The starting design was a 93-residue minibinder directed at the putative ABC transporter ATP-binding protein YbhF from Alphaproteobacteria. All structures and binding outcomes described here were computed, not measured.

Target sequence: MGLGGGYSFAERIDVTGLTVQKLGFSYGTKRALNGVSFDIARGDFCALLGPNGAGKSTLFGLLTRLFTSSEGSITVAGHDLSREPRAALAKIGVVFQQTTLDLDLTVRRNLFYFAALHGISGRDAAVRIDAALEKLDMLERADEVTRNLNGGHRRRTEIARSLIHAPEVLLLDEPTVGLDAAARRAITEHVHSLSQSENLTVLWATHLTDEIYPDDRLVILHRGQILADGITSDIAQDRPVADVFLDMTGTKS

Starting binder sequence: NKKYLKKMIKKAMKKIVKLVRKAYKESGGLEKKIAKKIEKAARKGKPKRVIKLALKFIRKVPRSPSLKSGLVGNSYQLFLLVSALDDDYNDAN

The predicted pose of the binder on its target:
Amino acid sequence: MGLGGGYSFAERIDVTGLTVQKLGFSYGTKRALNGVSFDIARGDFCALLGPNGAGKSTLFGLLTRLFTSSEGSITVAGHDLSREPRAALAKIGVVFQQTTLDLDLTVRRNLFYFAALHGISGRDAAVRIDAALEKLDMLERADEVTRNLNGGHRRRTEIARSLIHAPEVLLLDEPTVGLDAAARRAITEHVHSLSQSENLTVLWATHLTDEIYPDDRLVILHRGQILADGITSDIAQDRPVADVFLDMTGTKS
Amino acid sequence: NKKYLKKMIKKAMKKIVKLVRKAYKESGGLEKKIAKKIEKAARKGKPKRVIKLALKFIRKVPRSPSLKSGLVGNSYQLFLLVSALDDDYNDAN
Repeated sequence: MGLGGGYSFAERIDVTGLTVQKLGFSYGTKRALNGVSFDIARGDFCALLGPNGAGKSTLFGLLTRLFTSSEGSITVAGHDLSREPRAALAKIGVVFQQTTLDLDLTVRRNLFYFAALHGISGRDAAVRIDAALEKLDMLERADEVTRNLNGGHRRRTEIARSLIHAPEVLLLDEPTVGLDAAARRAITEHVHSLSQSENLTVLWATHLTDEIYPDDRLVILHRGQILADGITSDIAQDRPVADVFLDMTGTKS
Repeated sequence: NKKYLKKMIKKAMKKIVKLVRKAYKESGGLEKKIAKKIEKAARKGKPKRVIKLALKFIRKVPRSPSLKSGLVGNSYQLFLLVSALDDDYNDAN
């Protein structure tokens, strides 16, 4: 069932998890995003590929409403972010590149405090926390102090944390940077699986091409602009994604 | 409860101050005035002002993607904490 074919505007909103239209943003005179448009169907995994400095962190700042812009629009799970910011933000789980866990607390304690931020407490919080930790293979480590975890386990904890309030859209900003190859592969595989099993709309921002699967939706961002948007295998056409990415974002030297 | 939220707000502001100091040092001292304002706002327990100033600081100083991401992420965490404490909180930005 394709978007746009035989569907009304209201029905198309029901099938999209994230919509970004003509989004622009500047830091003073420096243009960071320039007319960025893309959408992600509900339950789809979208890789956002771009070199460092391409605008990925700026986009995440706008998607989380830390920055605001008069240029363009953002819709999250059917909610316009500017008109219904609380409803839209309630549908978002976010994992940032740098950890925001309290390293002096246990895994479980970190998640209880996060649940409280969303008004979730008591038995309801405990049930959600155990379920989230189980989904990320972290339930067995729930009572470990976070400082004693390796980087991969800390990252899994952050992903589990982001799921407690039952978001419909998961935003991951360079989630594997700093991890060894085995941890990167395991987390990449796990989040792809979660997208399918939980019908979770995922935006996975990365500059690492080996995290992108041939059947992923791929959006390439460079210097604040979308250079490509489609299925990875269609964009790469039998070439390694790394080579296509370098050709699109490399210098004209 | 409210006591834990206030503790977490203080921790988040301290983390932002630490990242601002690191970015200020790496820039060779650029934007000293904004960095000082962030430290003052954190010391005075003004988390909404810390968020606003930190985002302004990101615009002018951090060139490291890692430090920028850290400031954005910790500002988002502080935003969530403040929103949980203040039922009538509106996103003014």

The binder sat on the target mainly through helix 4. Its Pro65 and Ser66 met target Asn52 and Gln98, its Val72, Ser75 and Tyr76 gathered on a largely hydrophobic patch around target Leu66 and Phe96, and its Leu81 and Ala84 rested on target Leu117. Helix 3 lay against target Tyr27, Leu66 and Phe67, while helix 1 reached target Asp102 and Tyr113. Each design was compared with its parent sequence, the best one up to that point.

## Design 1: position 92

Binder alanine 92, a loop residue with no persistent target contact, was mutated to proline. For this mutation, predicted binding was essentially steady. Proline made no lasting contact either, and the parent sequence was kept.

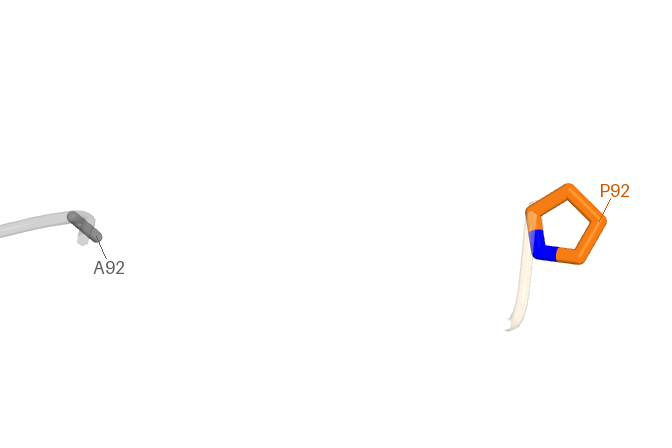
Alanine 92 (gray) to proline (orange), with the old binder overlaid on the new pose and no target residue (blue in other close-ups) near enough to draw. Dashes in these pictures mark polar contacts in a single prediction; the discussion ignores those that don't recur across predictions.

## Design 2: position 69

Serine 69 in binder helix 4, which grazed target Ser57, Gln97, Gln98 and Asp173, was mutated to methionine. Modelled binding moved downward relative to the parent sequence. The variant could not be placed reliably, perhaps because a long, nonpolar side chain fitted poorly among these polar residues.

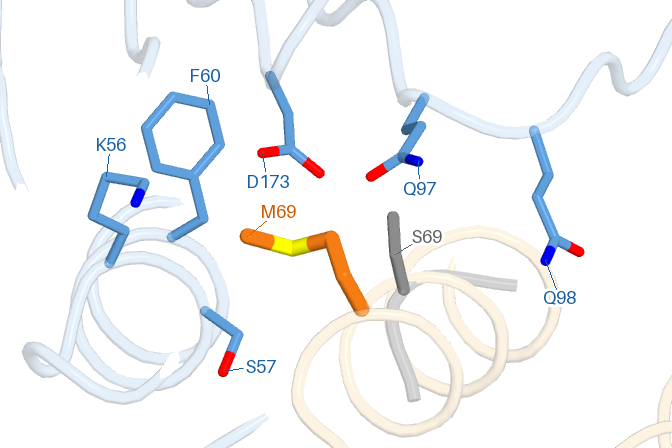
Serine 69 to methionine, with target Ser57, Gln97, Gln98 and Asp173.

## Design 3: position 88

Binder aspartate 88, a loop residue lacking a stable target contact, was mutated to alanine. With this mutation, the complex was predicted to be less stable. No dependable binding mode emerged. A negative charge had been removed, but the contacts did not explain the decline.

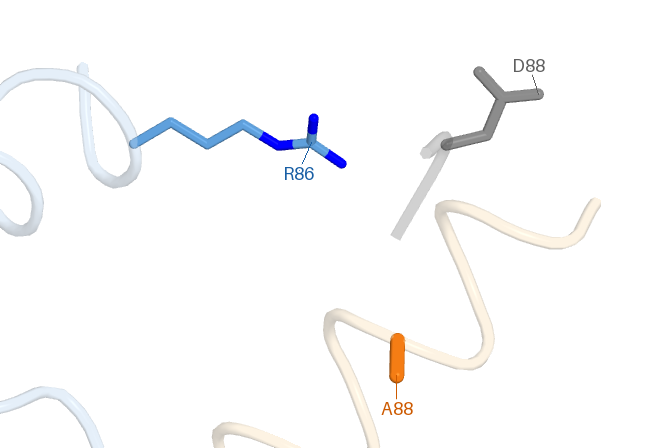
Aspartate 88 to alanine, overlaid on the earlier pose, with target Arg86.

## Design 4: position 86

Aspartate 86 in binder helix 4, which had no regular partner on the target, was mutated to glutamate. The variant was predicted to bind about as well as the parent sequence, which was retained. Glutamate preserved the charge, and its extra length brought no consistent contact.

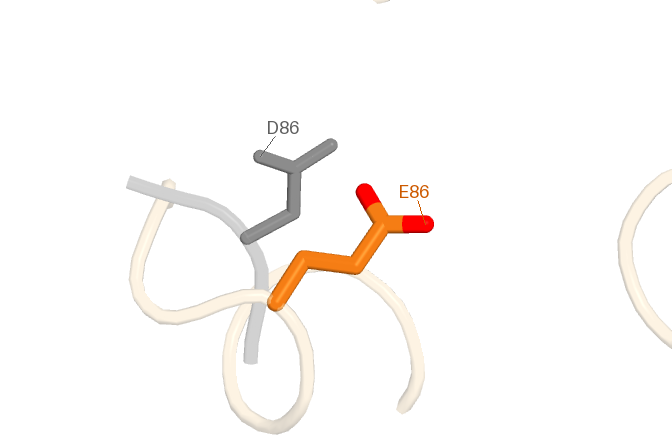
Aspartate 86 to glutamate, with no target residue close enough to show.

## Design 5: position 65

Proline 65, which lay against target Asn52 early in binder helix 4, was mutated to tyrosine. For this mutation, computed binding was lower. The binder's placement became uncertain. Proline's compact, rigid ring may have suited this end of the helix better than a bulky aromatic group.

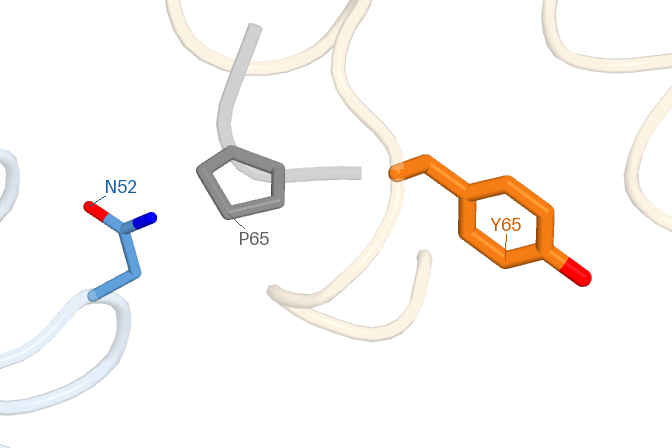
Proline 65 to tyrosine, overlaid on the earlier pose, with target Asn52.

## Design 6: position 84

Alanine 84 in binder helix 4, which touched target Leu117, was mutated to leucine. In the model, binding fell below that of the parent sequence. The complex had no well-defined arrangement, possibly because leucine crowded a spot where a methyl group already reached the target.

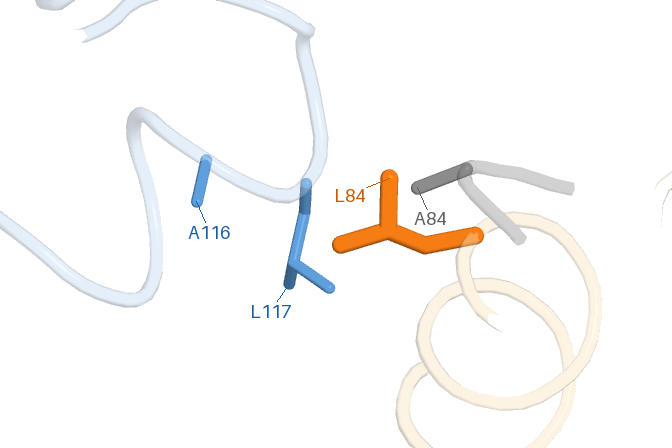
Alanine 84 to leucine, with target Ala116 and Leu117.

## Design 7: positions 19 and 91

Two binder mutations were combined: leucine 19 to histidine in helix 1 and aspartate 91 to glutamate in a loop. Leu19 had brushed target Gln98, whereas Asp91 had no sustained contact. With both mutations, the predicted complex was less stable. Its geometry was unresolved. Histidine may have disturbed the binder's own packing, but neither mutation was tested alone.

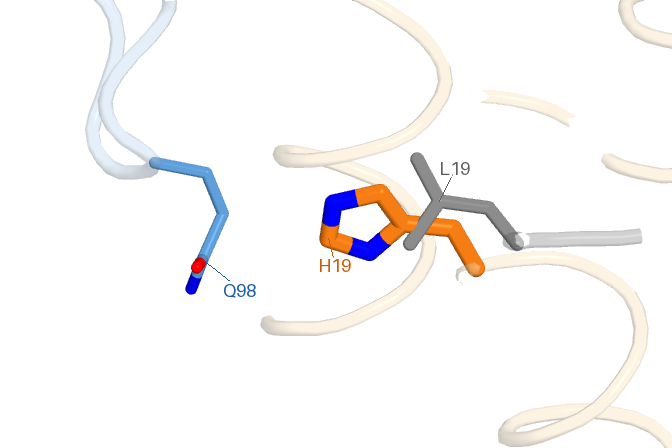
Leucine 19 to histidine, with target Gln98.

## Design 8: positions 12 and 81

This design paired alanine 12 to arginine in binder helix 1 with leucine 81 to glutamate in helix 4. Ala12 had no lasting target contact, and Leu81 had rested on target Leu117. The variant was predicted to bind better and became the parent sequence.

Glu81 still met target Leu117 and also lay against target Tyr113, forming a hydrogen bond with it. Arg12 lightly touched target Tyr113, Ala116 and Leu117. The binder shifted: its Lys11 exchanged a salt bridge with target Asp102 for contact with Tyr113, its Pro62 and Leu67 gained contacts, and its Tyr4 and Leu55 lost some. Glutamate plausibly suited this site by offering both a nonpolar stem and an acceptor for the tyrosine hydroxyl, although the two mutations' contributions could not be separated.

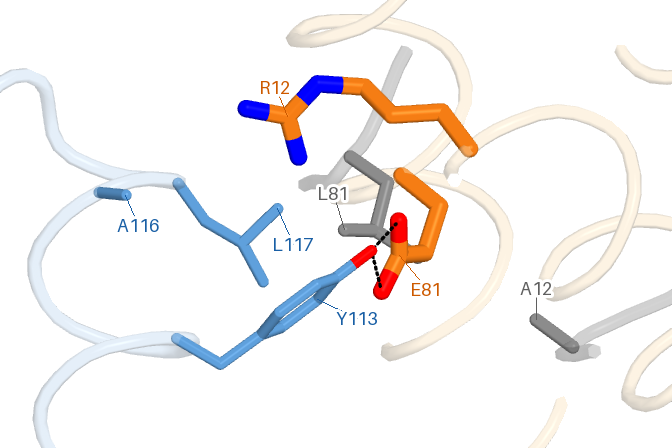
Leucine 81 to glutamate and alanine 12 to arginine, with target Tyr113, Ala116 and Leu117.

## Design 9: position 72

Valine 72 in binder helix 4, which sat against target Leu66 and Phe96, was mutated to leucine. For this mutation, predicted binding was far higher, and the design became the parent sequence.

Leucine kept the same partners, so its longer side chain probably filled the hydrophobic patch more completely. Elsewhere, binder Arg63 reached target Phe67, binder Leu67 moved from target Tyr27 to Ser57, and binder Asp87 formed a salt bridge with target Arg86. Binder Lys11 left target Tyr113, and binder Ser69 lost a hydrogen bond to target Asp173.

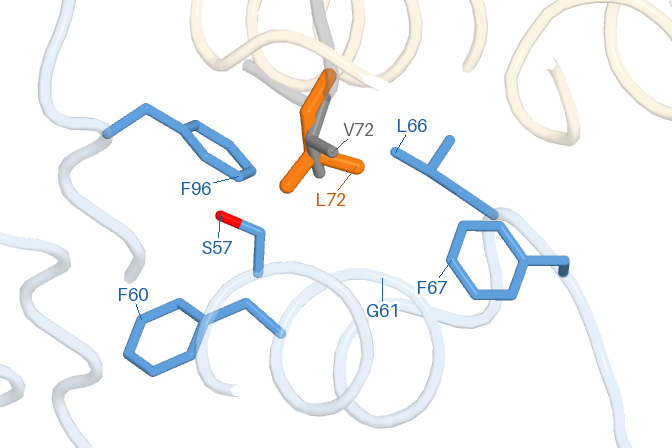
Valine 72 to leucine, with target residues including Leu66, Phe67 and Phe96.

## Design 10: isoleucine at position 76

Tyrosine 76 in binder helix 4, which nestled against target Thr64, Leu66, Val94 and Phe96, was mutated to isoleucine. Modelled binding moved sharply downward from the parent sequence. No reliable pose was obtained, suggesting that a shorter, branched hydrophobic group could not replace the ring.

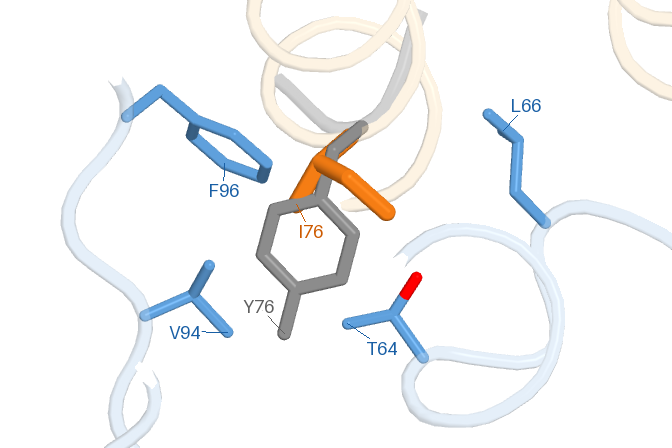
Tyrosine 76 to isoleucine, with target Thr64, Leu66, Val94 and Phe96.

## Design 11: glycine at position 76

Binder tyrosine 76 was next mutated to glycine, leaving no side chain facing the same patch. The resulting complex was expected to be far less stable. The binder could not be positioned with confidence. Loss of the ring's packing was the likely cause, perhaps compounded by glycine's tendency to loosen helices.

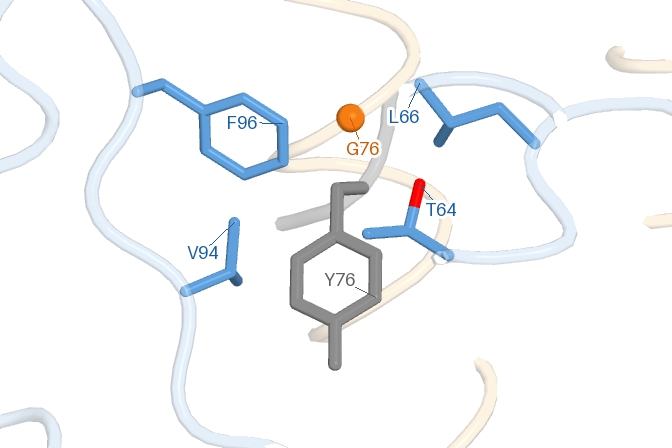
Tyrosine 76 to glycine, with target Thr64, Leu66, Val94 and Phe96.

## Design 12: alanine at position 76

Binder tyrosine 76 was also mutated to alanine, presenting a methyl group to that patch. This variant was predicted to bind far worse than the parent sequence. Alanine touched target Leu66 and Phe96 but no longer Thr64 or Val94. Binder Arg63 and Leu72 gained contacts, while binder Leu80 parted from target Leu117. Because alanine favors helices, the missing large aromatic side chain seemed the best explanation for all three substitutions.

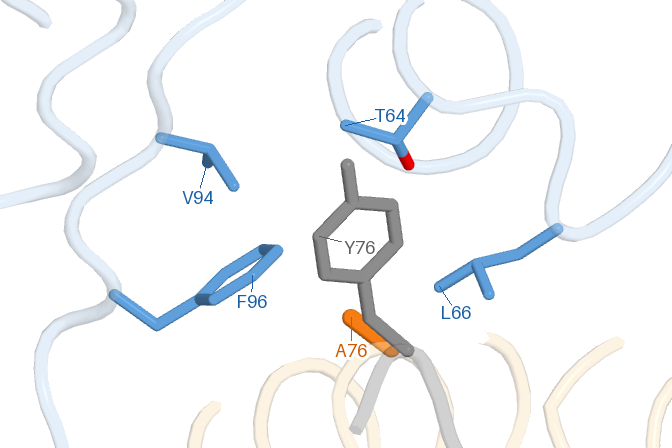
Tyrosine 76 to alanine, with target Thr64, Leu66, Val94 and Phe96.

## Design 13: position 77

Glutamine 77 in binder helix 4, in marginal contact with target Thr100, Leu117 and Arg161, was mutated to methionine. In the model, binding moved upward, and this design became the parent sequence.

Methionine settled against target Thr100, Phe114 and Arg161, its flexible, nonpolar chain probably suiting the phenylalanine ring better than an amide. The binder shifted, bringing its Tyr4, Leu5 and Met8 onto target Tyr113, while its Arg63, Leu67 and Ser75 lost contact with target Phe67, Ser57 and Leu66, respectively.

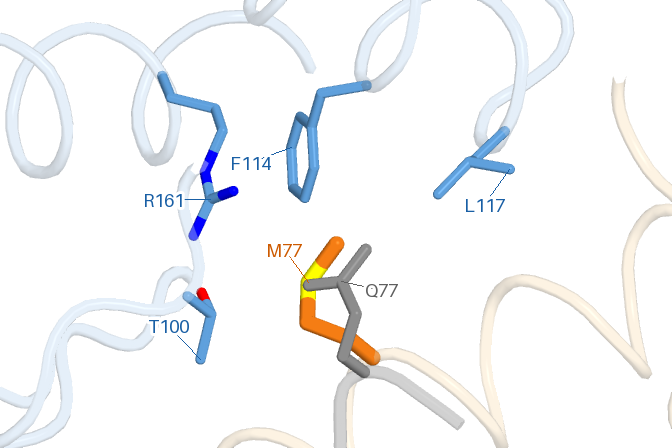
Glutamine 77 to methionine, with target Thr100, Phe114, Leu117 and Arg161.

## Design 14: positions 79 and 92

Phenylalanine 79 to tyrosine in binder helix 4 was combined with the loop mutation alanine 92 to proline. Phe79 had leaned on target Leu89, and Ala92 had no persistent contact. For this pair, predicted binding was lower, and the parent sequence was kept.

Tyr79 only skimmed target Leu66 and Leu89, and Pro92 found no partner. The binder shifted, its Tyr4, Leu5 and Met8 leaving target Tyr113 as its Arg63 and Pro65 gained contacts around target Tyr27. Since Pro92 alone had been roughly neutral in the starting design, the likelier cause was a polar hydroxyl beside the target's leucines.

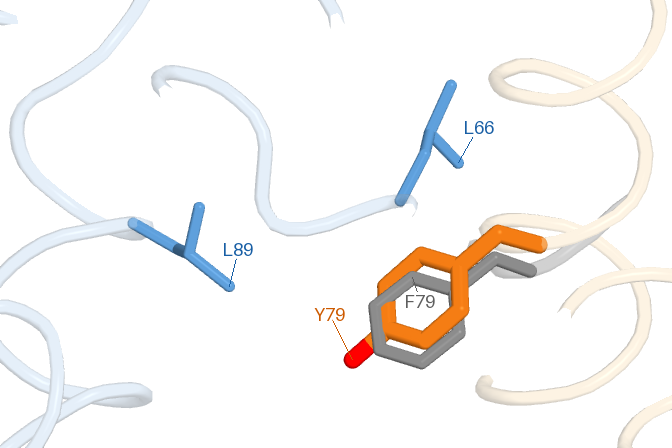
Phenylalanine 79 to tyrosine, with target Leu66 and Leu89.

## Final design and target preferences

Design 13 ranked highest, with far better predicted binding than the starting design. It carried alanine 12 to arginine, valine 72 to leucine, glutamine 77 to methionine and leucine 81 to glutamate.

Final binder sequence: NKKYLKKMIKKRMKKIVKLVRKAYKESGGLEKKIAKKIEKAARKGKPKRVIKLALKFIRKVPRSPSLKSGLLGNSYMLFLEVSALDDDYNDAN

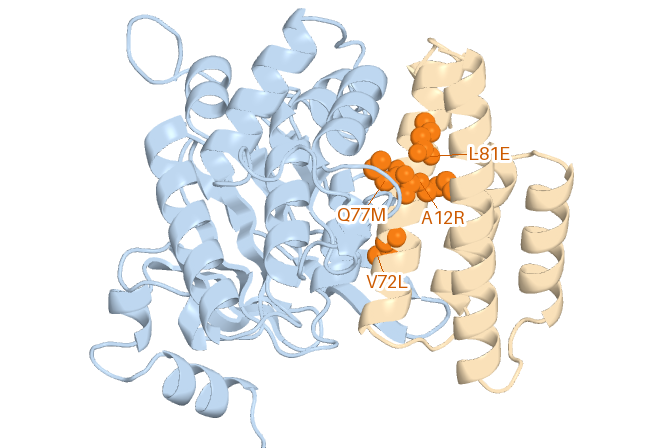
The final complex, with the target pale blue, the binder pale orange and side chains differing from the start as orange spheres.

The predictions favored an interface carried by hydrophobic side chains on binder helix 4: leucine at 72 and tyrosine at 76 against target Leu66 and Phe96, methionine at 77 against target Phe114, and phenylalanine at 79 against target Leu89. Binder Glu81 and Arg12 were favored as a pair, and in the final model they formed hydrogen bonds with target Tyr113 and the Thr100 backbone, respectively. Binder helices 1 and 3 added flanking contacts, including salt bridges from Lys11 to target Asp102 and Asp104.

The predictions most strongly disfavored smaller, nonaromatic replacements for binder Tyr76. They also argued against the bulkier residues tried at binder Pro65, Ser69 and Ala84, against alanine at 88 and, less certainly, against histidine at 19 or tyrosine at 79.